Target, a DUF4259 domain-containing protein from an unclassified Nocardiopsis: MGTWGAGVFENDTAEDLLEALAPMDSGGRERLLVSVLAPAGSVDPAEALAGVALVAVGISGNPVFSGAEDHPGMENWFRRDSLVGICGIALRVLQVMENESHQYWNGWIDEDDKAEALVDVARMKSMLSGG

Starting antibody Fv, with heavy (HC) and light (LC) chains each numbered sequentially: VH: QVHLEESGGGLVKPGGSLRLSCVASGFDFSRYRMSWIRQAPGKGLEWLSYILKYPFFGSNADSMKGRFTISRDNARSSLYLQVHSLRVEDTAVYYCARRLKNGPRRVGAYDHWGQGTLVTVSS VL: QSALTQPPSASGTPGQRVTISCSGSSSNFRDYLFHWYQQLPGTAPKLLIYSNNKRPSGVPDRFSGSRSGTSASLAISGLRSEDEADYYCAAAGYGNRPEVFGTGTKVTVL

In silico complex, binder last:
């Protein structure tokens, strides 16, 4: 798979979001995260899915997704009470995007890569539902 | 049609300053990472700087640090490069370029370029 | 530092296959994707190949790219006079890593 894997953070859009969030204070991070999730699935699906992963990481305390290691402390970027308040929005975004007929999946040509990407979706769903 | 149009080039003396502009049309500019790339006469391509779609987040090449400031105005679909302390070696065609969005994949390519604006630094 | 080296020139006759190498100087290029740009005389660069081997819409299939380790190759099969141009490889990583362009290859059609 090399270093350009199929994980939720392993794309240009997600990497730009993480680069923007990393130097922000907590207020700025929260505003950007809410903005990313607010128009569920209507703006940039890869960005929205990365936002869901960030909620999942913050709720669970487990930065399990490949690429998170480039941002140590990501699990603490957001206050827990803020994340609890948007968890429902994150779950709705995830429910829309887990449908393989969603336009997001049109970009996945290699079936092994697509299957790997769906593992991260399932992981996020578990992390948000358990948390 | 995707279109990028640079302006603001011209003849300047060493030590001078210019503000280059790039106006975008035919796509949602606010959703794209953008870069400035230059090409000195008879030379190759040199990446200068980029800016994320999130305003005020970007970086310059190490050789340009402190002399170039990249910015954008999403409401005007415009990208800018403020260049200071110009030197003869800064003589080049300056291109703005749009970073390709390819869904959920890592790419890093520039799929659309403007025609460039010429900056000539001469005493 | 990190560099992408290309031969300064390549040539062929119409109908021939021409290949252009792009050699990365650092093991860090293993983490990058390689792209190719065509620059016709007096024009801006145009994306020809991205992500090692993918063609944008409108690029003929006689252009192909490949990658091995930290090196990339562009092949032009069925060479035509309109292919006379400069060709640049490029490598891009993720995050704030600098984007790197190759030294360029002038292709001449004889």
């Amino acid at each position: 798979m090399g270093t350009w894997g199929a994980g939720v953070f392993e794309n240009d859009t997600a990497e730009d979001l993480l680069e923007a969030l990393a130097p922000m204070d907590s207020g700025g991070r929260e505003r950007l995260l809410v903005s990313v999730l607010a128009p569920a699935g209507s703006v940039d699906p890869a960005e929205a899915l990365a936002g869901v992963a960030l909620v999942a990481v913050g709720i669970s305390g487990n930065p399990v997704f490949s690429g998170a290691e480039d941002h140590p402390g990501m699990e603490n970027w957001f206050r827990r009470d803020s994340l609890v308040g948007i968890c429902g929005i994150a779950l709705r975004v995830l429910q829309v995007m887990e449908n393989e007929s969603h336009q997001y999946w049109n970009g996945w040509i290699d079936e092994d890569d697509k299957a790997e990407a769906l593992v991260d979706v399932a992981r996020m769903k578990s992390m948000l539902s358990g948390g | 049609q995707v279109h990028l149009e640079e302006s603001g080039g011209g003849l300047v003396k060493p030590g001078g300053s210019l503000r280059l502009s790039c106006v975008a049309s035919g796509f949602d500019f606010s959703r794209y990472r953008m870069s400035w790339i230059r090409q000195a006469p008879g030379k190759g391509l040199e990446w200068l700087s980029y800016i994320l779609k999130y305003p005020f987040f970007g970086s310059n090449a190490d050789s340009m640090k402190g002399r170039f400031t990249i910015s954008r105005d999403n409401a005007r679909s415009s990208l800018y490069l403020q260049v200071h302390s110009l030197r003869v070696e800064d003589t080049a065609v300056y291109y703005c370029a749009r970073r390709l969005k390819n869904g959920p994949r890592r790419v890093g390519a520039y799929d659309h370029w403007g025609q460039g604006t010429l900056v000539t630094v001469s005493s | 530092q990190s560099a992408l080296t290309q031969p300064p020139s390549a040539s062929g006759t119409p109908g021939q296959r021409v290949t252009i190498s792009c050699s990365g100087s650092s093991s860090n290029f293993r983490d990058y994707l390689f792209h190719w740009y065509q620059q016709l005389p007096g024009t801006a660069p145009k994306l020809l190949i991205y992500s090692n081997n993918k063609r944008p819409s409108g690029v003929p299939d006689r252009f192909s790219g490949s990658r091995s380790g930290t090196s990339a190759s562009l092949a032009i099969s069925g060479l035509r006079s309109e292919d006379e141009a400069d060709y640049y490889c490029a490598a891009a990583g993720y995050g704030n890593r600098p984007e790197v362009f190759g030294t360029g290859t002038k292709v001449t059609v004889l």

All structures and outcomes here were predicted by a model, and binding was never measured.

## Candidate 1: LC 52 and 96

LC Asn52Asp and LC Asn96Val replaced residues that grazed target Trp4 and Glu19, respectively. The pair was predicted to be deleterious, so the starting design remained the incumbent. Neither new residue held a contact, and HC Tyr50 stopped packing against target Glu19. These losses may have outweighed new packing between HC Pro104 and target Gly107.

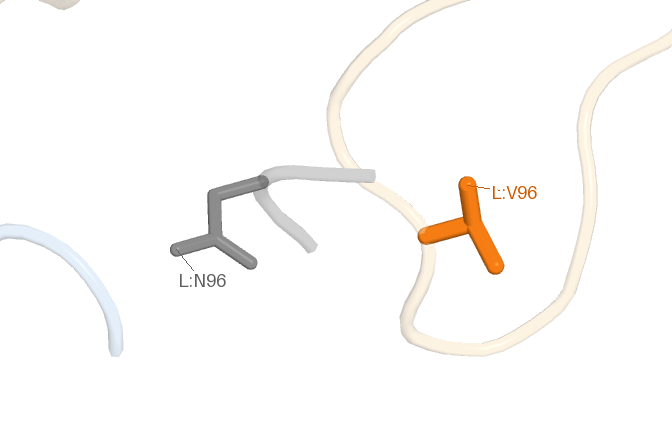
LC Asn96Val is shown with the old side chain gray and the new one orange; target residues, blue in other close-ups, are too distant to be drawn. Only one of the repeated predictions is pictured each time, with dashes for its possible hydrogen bonds; only those that persist from model to model count as bonds in the text.

## Candidate 2: HC 99 and 100

HC Arg99Tyr removed a salt bridge to target Asp12, and HC Leu100Arg replaced a residue that brushed the same aspartate. Predicted affinity fell sharply. The model could not place the antibody reliably, leaving no contacts to explain the loss.

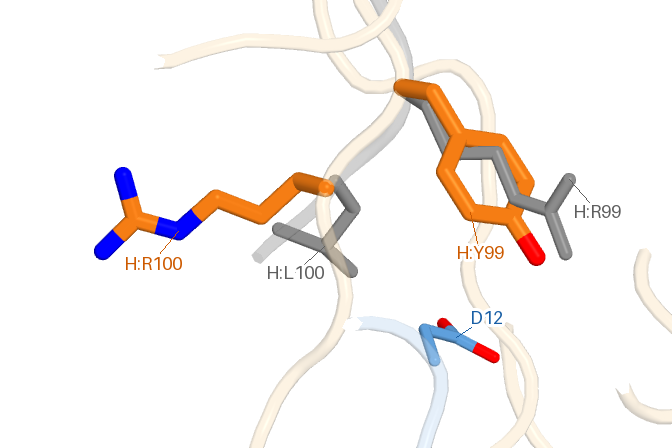
HC Arg99Tyr and Leu100Arg are overlaid on the earlier pose beside target Asp12.

## Candidate 3: HC 53 and 106

HC Lys53Arg and HC Arg106Val changed the salt-bridge partners of target Glu47 and Glu15, respectively. The candidate came out far behind in the prediction, with no dependable binding orientation. Valine cannot pair with a carboxylate, which made it a plausible cause, but neither mutation was tried alone.

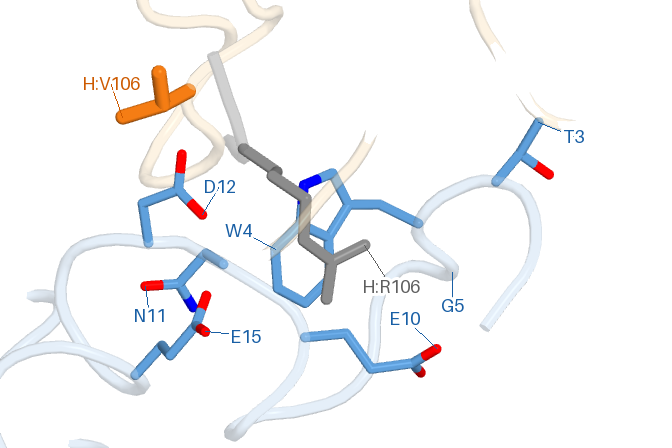
HC Arg106Val is shown near target Glu10, Asp12 and Glu15.

## Candidate 4: LC 54 and 94

LC Lys54Arg altered a residue with no lasting contact, while LC Tyr94Arg replaced one that lightly touched target Glu15 and Asp70. The result was a predicted gain, and both mutations were carried forward. LC Arg94 formed a salt bridge with target Asp70, the LC Gly95 backbone hydrogen-bonded to target Glu15, and LC Arg54 just reached target Ile109. A positive charge beside the acidic patch probably helped, although the two mutations were not separated.

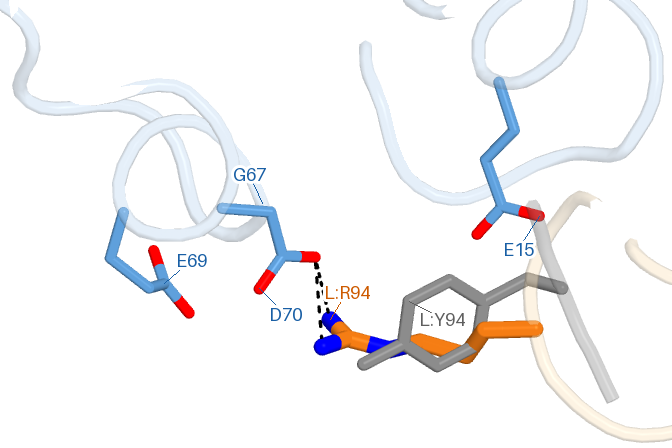
LC Tyr94Arg is shown with target Glu15, Glu69 and Asp70.

## Candidate 5: HC 52, 99 and 105, LC 33

HC Leu52Phe enlarged a residue packed against target Asp16, Glu19 and Ala20, and LC Leu33Trp enlarged one resting on target Trp4. HC Arg99Tyr and HC Arg105Lys changed arginines that now made only glancing contacts around target Asp12. By the model, this candidate was much less likely to bind. No reliable complex emerged, so crowding by the larger rings was only a conjecture.

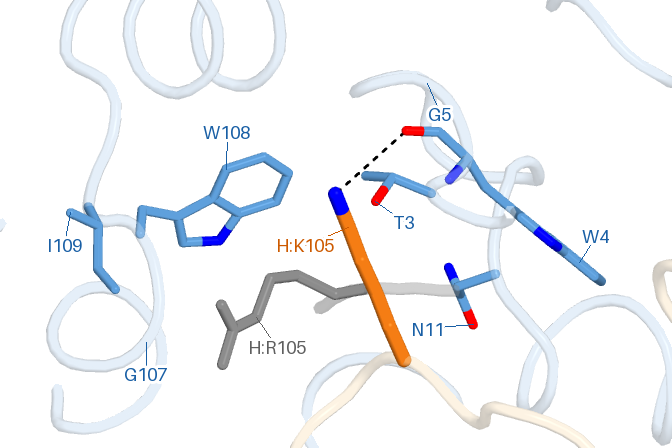
HC Arg105Lys is shown near target Trp4, Asn11 and Trp108.

## Candidate 6: HC 54

HC Tyr54Met replaced a CDR-H2 ring that lay against target Asp16, Leu17, Ala20, Leu32 and Glu47 and hydrogen-bonded to that glutamate. This single mutation caused a large predicted loss and left the pose uncertain. The site appeared to need more than hydrophobicity, since methionine offers neither a rigid ring nor a hydroxyl.

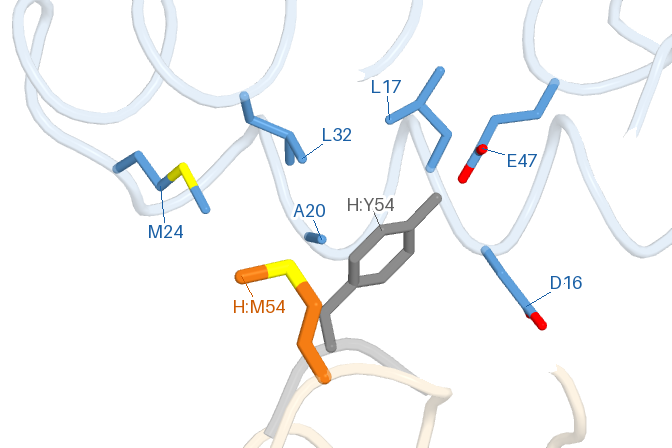
HC Tyr54Met is overlaid on the earlier pose among target Leu17, Ala20, Leu32 and Glu47.

## Candidate 7: HC 31, 50, 52 and 101

The mutations were HC Arg31Ser, Tyr50His, Leu52Phe and Lys101Ser. In that order, the old residues skimmed target Val43, hydrogen-bonded to target Glu19, packed along the same helix, and formed a salt bridge with target Asp44. The set was predicted to be strongly deleterious.

The antibody shifted. HC Phe52 still met the helix and HC Ser101 bonded to target Thr13, but HC His50 lost its hold. Also gone were the HC Arg106 bridge to target Glu15 and the backbone bonds from HC Val107 and Gly108 to target Asp12. Dislodging these CDR-H3 anchors probably cost more than the new contacts returned.

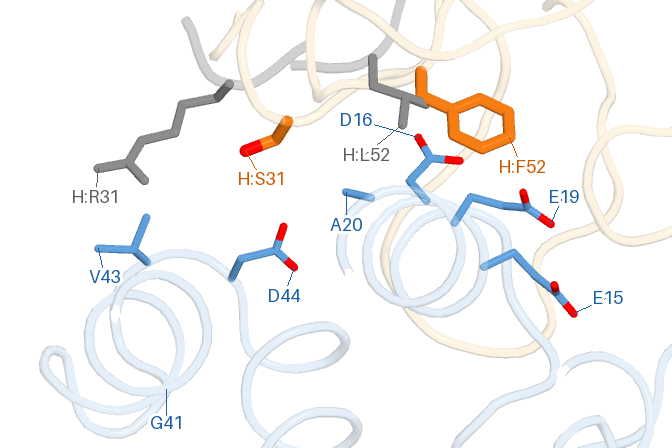
HC Leu52Phe and Arg31Ser are shown with target Asp16, Glu19, Val43 and Asp44.

## Candidate 8: HC 52, 101 and 105, LC 94

HC Leu52Arg put a charge in place of the helix-packing leucine, and HC Arg105Ser shortened a loosely engaged side chain. HC Lys101Ser and LC Arg94His replaced the salt-bridge partners of target Asp44 and Asp70. Predicted affinity dropped steeply, and the model settled on no trustworthy arrangement. Lost packing and lost charge pairing could both have contributed.

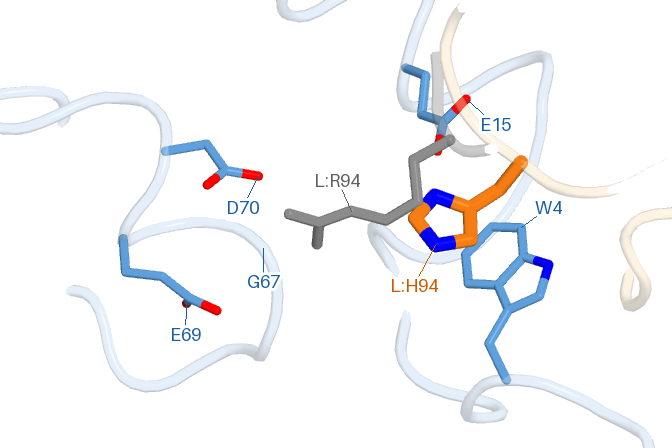
LC Arg94His is shown beside target Glu15, Glu69 and Asp70.

## Candidate 9: HC 104

HC Pro104His changed a CDR-H3 residue nestled against target Tyr104, Gly107 and Trp108. It was predicted to be beneficial and joined the incumbent. The histidine kept the packing against both aromatics and added hydrogen bonds to target Trp108 and the target Tyr104 backbone. Elsewhere, the HC Asn102 backbone bonded to target Asp12, and HC Arg33 paired with target Glu19. The imidazole likely suited this site because it can both pack and hydrogen-bond.

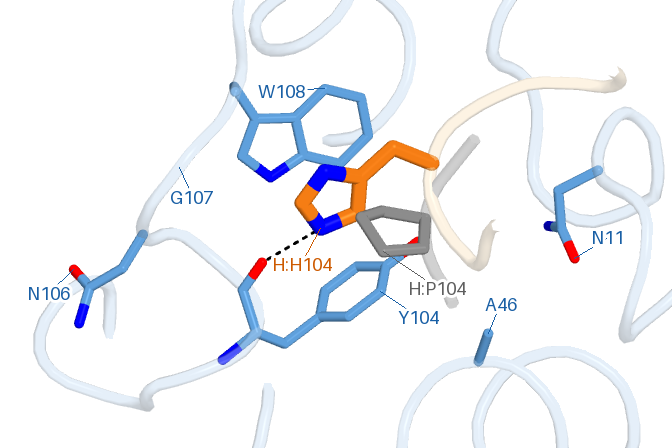
HC Pro104His is shown with target Tyr104, Gly107 and Trp108.

## Candidate 10: HC 101 and 105

HC Lys101Tyr removed the bridge to target Asp44. HC Arg105Ile replaced an arginine that now paired with target Asp113 and bonded to the target Trp4 backbone. The candidate came out behind the incumbent in the prediction. HC Tyr101 packed against target Asp12 and hydrogen-bonded to target Asp16, but HC Ile105 made only faint contacts, and HC Asn102 lost its bonds to target Asp12. The bulky tyrosine may have disturbed the neighboring backbone.

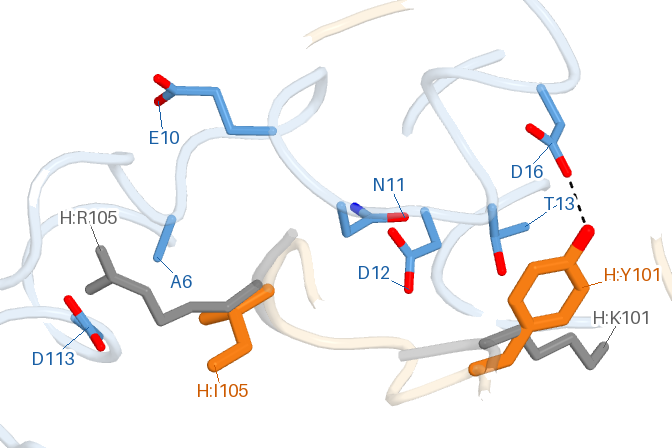
HC Arg105Ile and Lys101Tyr are shown near target Asp12, Asp16 and Asp113.

## Candidate 11: HC 105 and LC 96

HC Arg105Gly stripped away the side chain that reached target Trp4 and Asp113, while LC Asn96Pro replaced a residue lying against target Glu19. Predicted affinity fell. The glycine touched the target only lightly, and the proline made no persistent contact. HC Asn102 gained bonds to target Thr13 but loosened its hold on target Asp12, and HC Arg106 lost its backbone bond to target Glu10. Either a more flexible CDR-H3 or the lost LC packing could have been responsible.

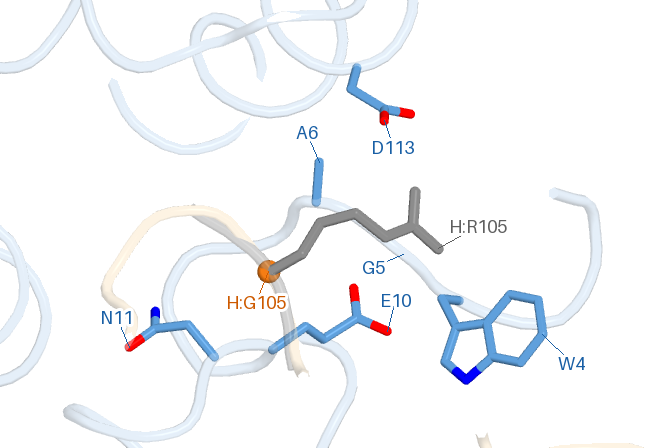
HC Arg105Gly is shown with target Trp4, Glu10 and Asp113.

## Candidate 12: HC 101

HC Lys101Asn, made alone, gave up the salt bridge to target Asp44. It was predicted to be neutral, and the incumbent stood. The asparagine hydrogen-bonded to target Thr13, as did the HC Asn102 backbone, apparently compensating for the missing charge pair.

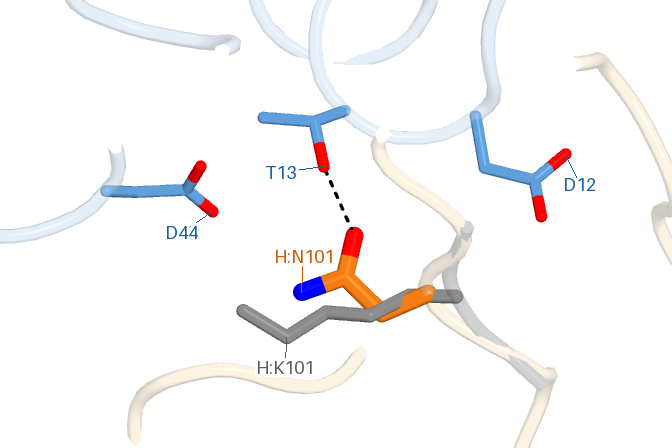
HC Lys101Asn is shown beside target Asp12, Thr13 and Asp44.

## Candidate 13: HC 101, 103 and 105, LC 28

HC Lys101Asn and HC Arg105Ile removed the bridges to target Asp44 and Asp113. HC Gly103Pro changed a residue whose backbone bonded to target Tyr104, and LC Asn28Asp changed one with no stable contact. The combination came out ahead in the prediction and became the incumbent.

HC Asn101 hydrogen-bonded to target Thr13, HC Pro103 kept the bond to target Tyr104, and HC Ile105 bonded backbone to backbone with target Asp12. LC Asp28 stayed unengaged. Proline may have stiffened the loop in a shape suited to backbone pairing, though no single mutation could be credited.

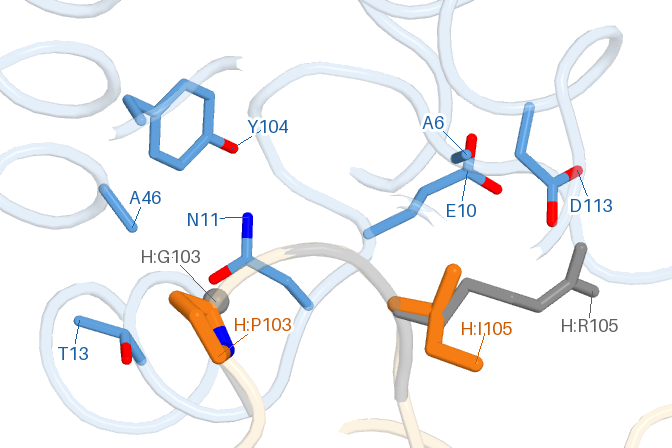
HC Arg105Ile and Gly103Pro are shown near target Asn11, Tyr104 and Asp113.

## Candidate 14: LC 94

LC Arg94Phe replaced an arginine that by now bridged target Glu69 and Asp70. Predicted affinity was about unchanged, so the arginine stayed. The phenylalanine packed against target Glu15, and HC Arg106 gained a salt bridge to target Glu10, which together may have offset the lost charge pairs.

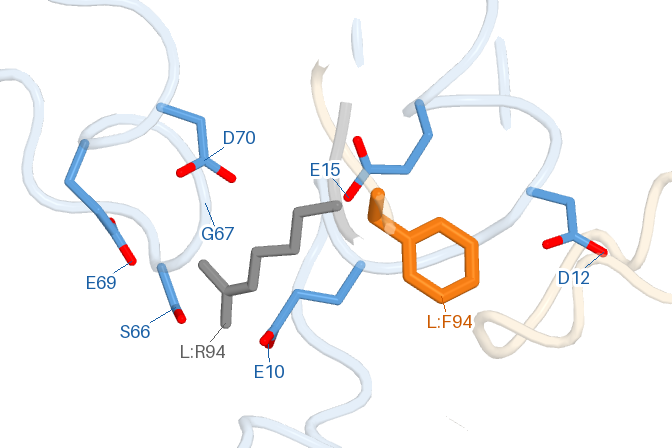
LC Arg94Phe is shown with target Glu10, Glu15, Glu69 and Asp70.

## The final design

Candidate 13 was the best overall, far ahead of the start in the prediction and with a confidently modelled interface. It carried HC Lys101Asn, Gly103Pro, Pro104His and Arg105Ile, plus LC Asn28Asp, Lys54Arg and Tyr94Arg.

Final sequence: VH: QVHLEESGGGLVKPGGSLRLSCVASGFDFSRYRMSWIRQAPGKGLEWLSYILKYPFFGSNADSMKGRFTISRDNARSSLYLQVHSLRVEDTAVYYCARRLNNPHIRVGAYDHWGQGTLVTVSS VL: QSALTQPPSASGTPGQRVTISCSGSSSDFRDYLFHWYQQLPGTAPKLLIYSNNRRPSGVPDRFSGSRSGTSASLAISGLRSEDEADYYCAAAGRGNRPEVFGTGTKVTVL

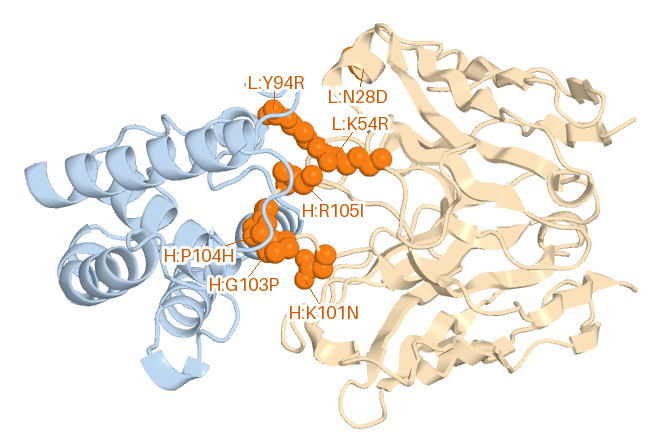
The final complex is shown with the target pale blue, the binder pale orange and the mutated side chains as orange spheres.

## What the predictions favored

On this acidic target, the predictions favored positive charges around a well-fitted hydrophobic patch. HC Arg33 paired with target Asp16 and Glu19, HC Lys53 with target Asp44 and Glu47, HC Arg99 with target Asp16, and HC Arg106 with target Glu15. HC Leu52, Tyr54 and Phe57 covered the surface around target Ala20, with the clearest evidence for keeping the tyrosine, while LC Leu33 rested on target Trp4.

In CDR-H3, the favored features were a hydrogen-bonding ring at HC 104, against target Tyr104 and Trp108, and a backbone bonded to target Asp12. Some charges were exchangeable: HC 101 accepted asparagine, LC 94 accepted phenylalanine, and HC 105 accepted isoleucine in one combination.

The predictions argued against replacing HC Tyr54 with a flexible side chain or loosening the backbone bonds to target Asp12. Every candidate that enlarged HC Leu52, removed the charge at HC 99 or 106, or replaced LC Asn96 also fell behind, though always with other mutations present.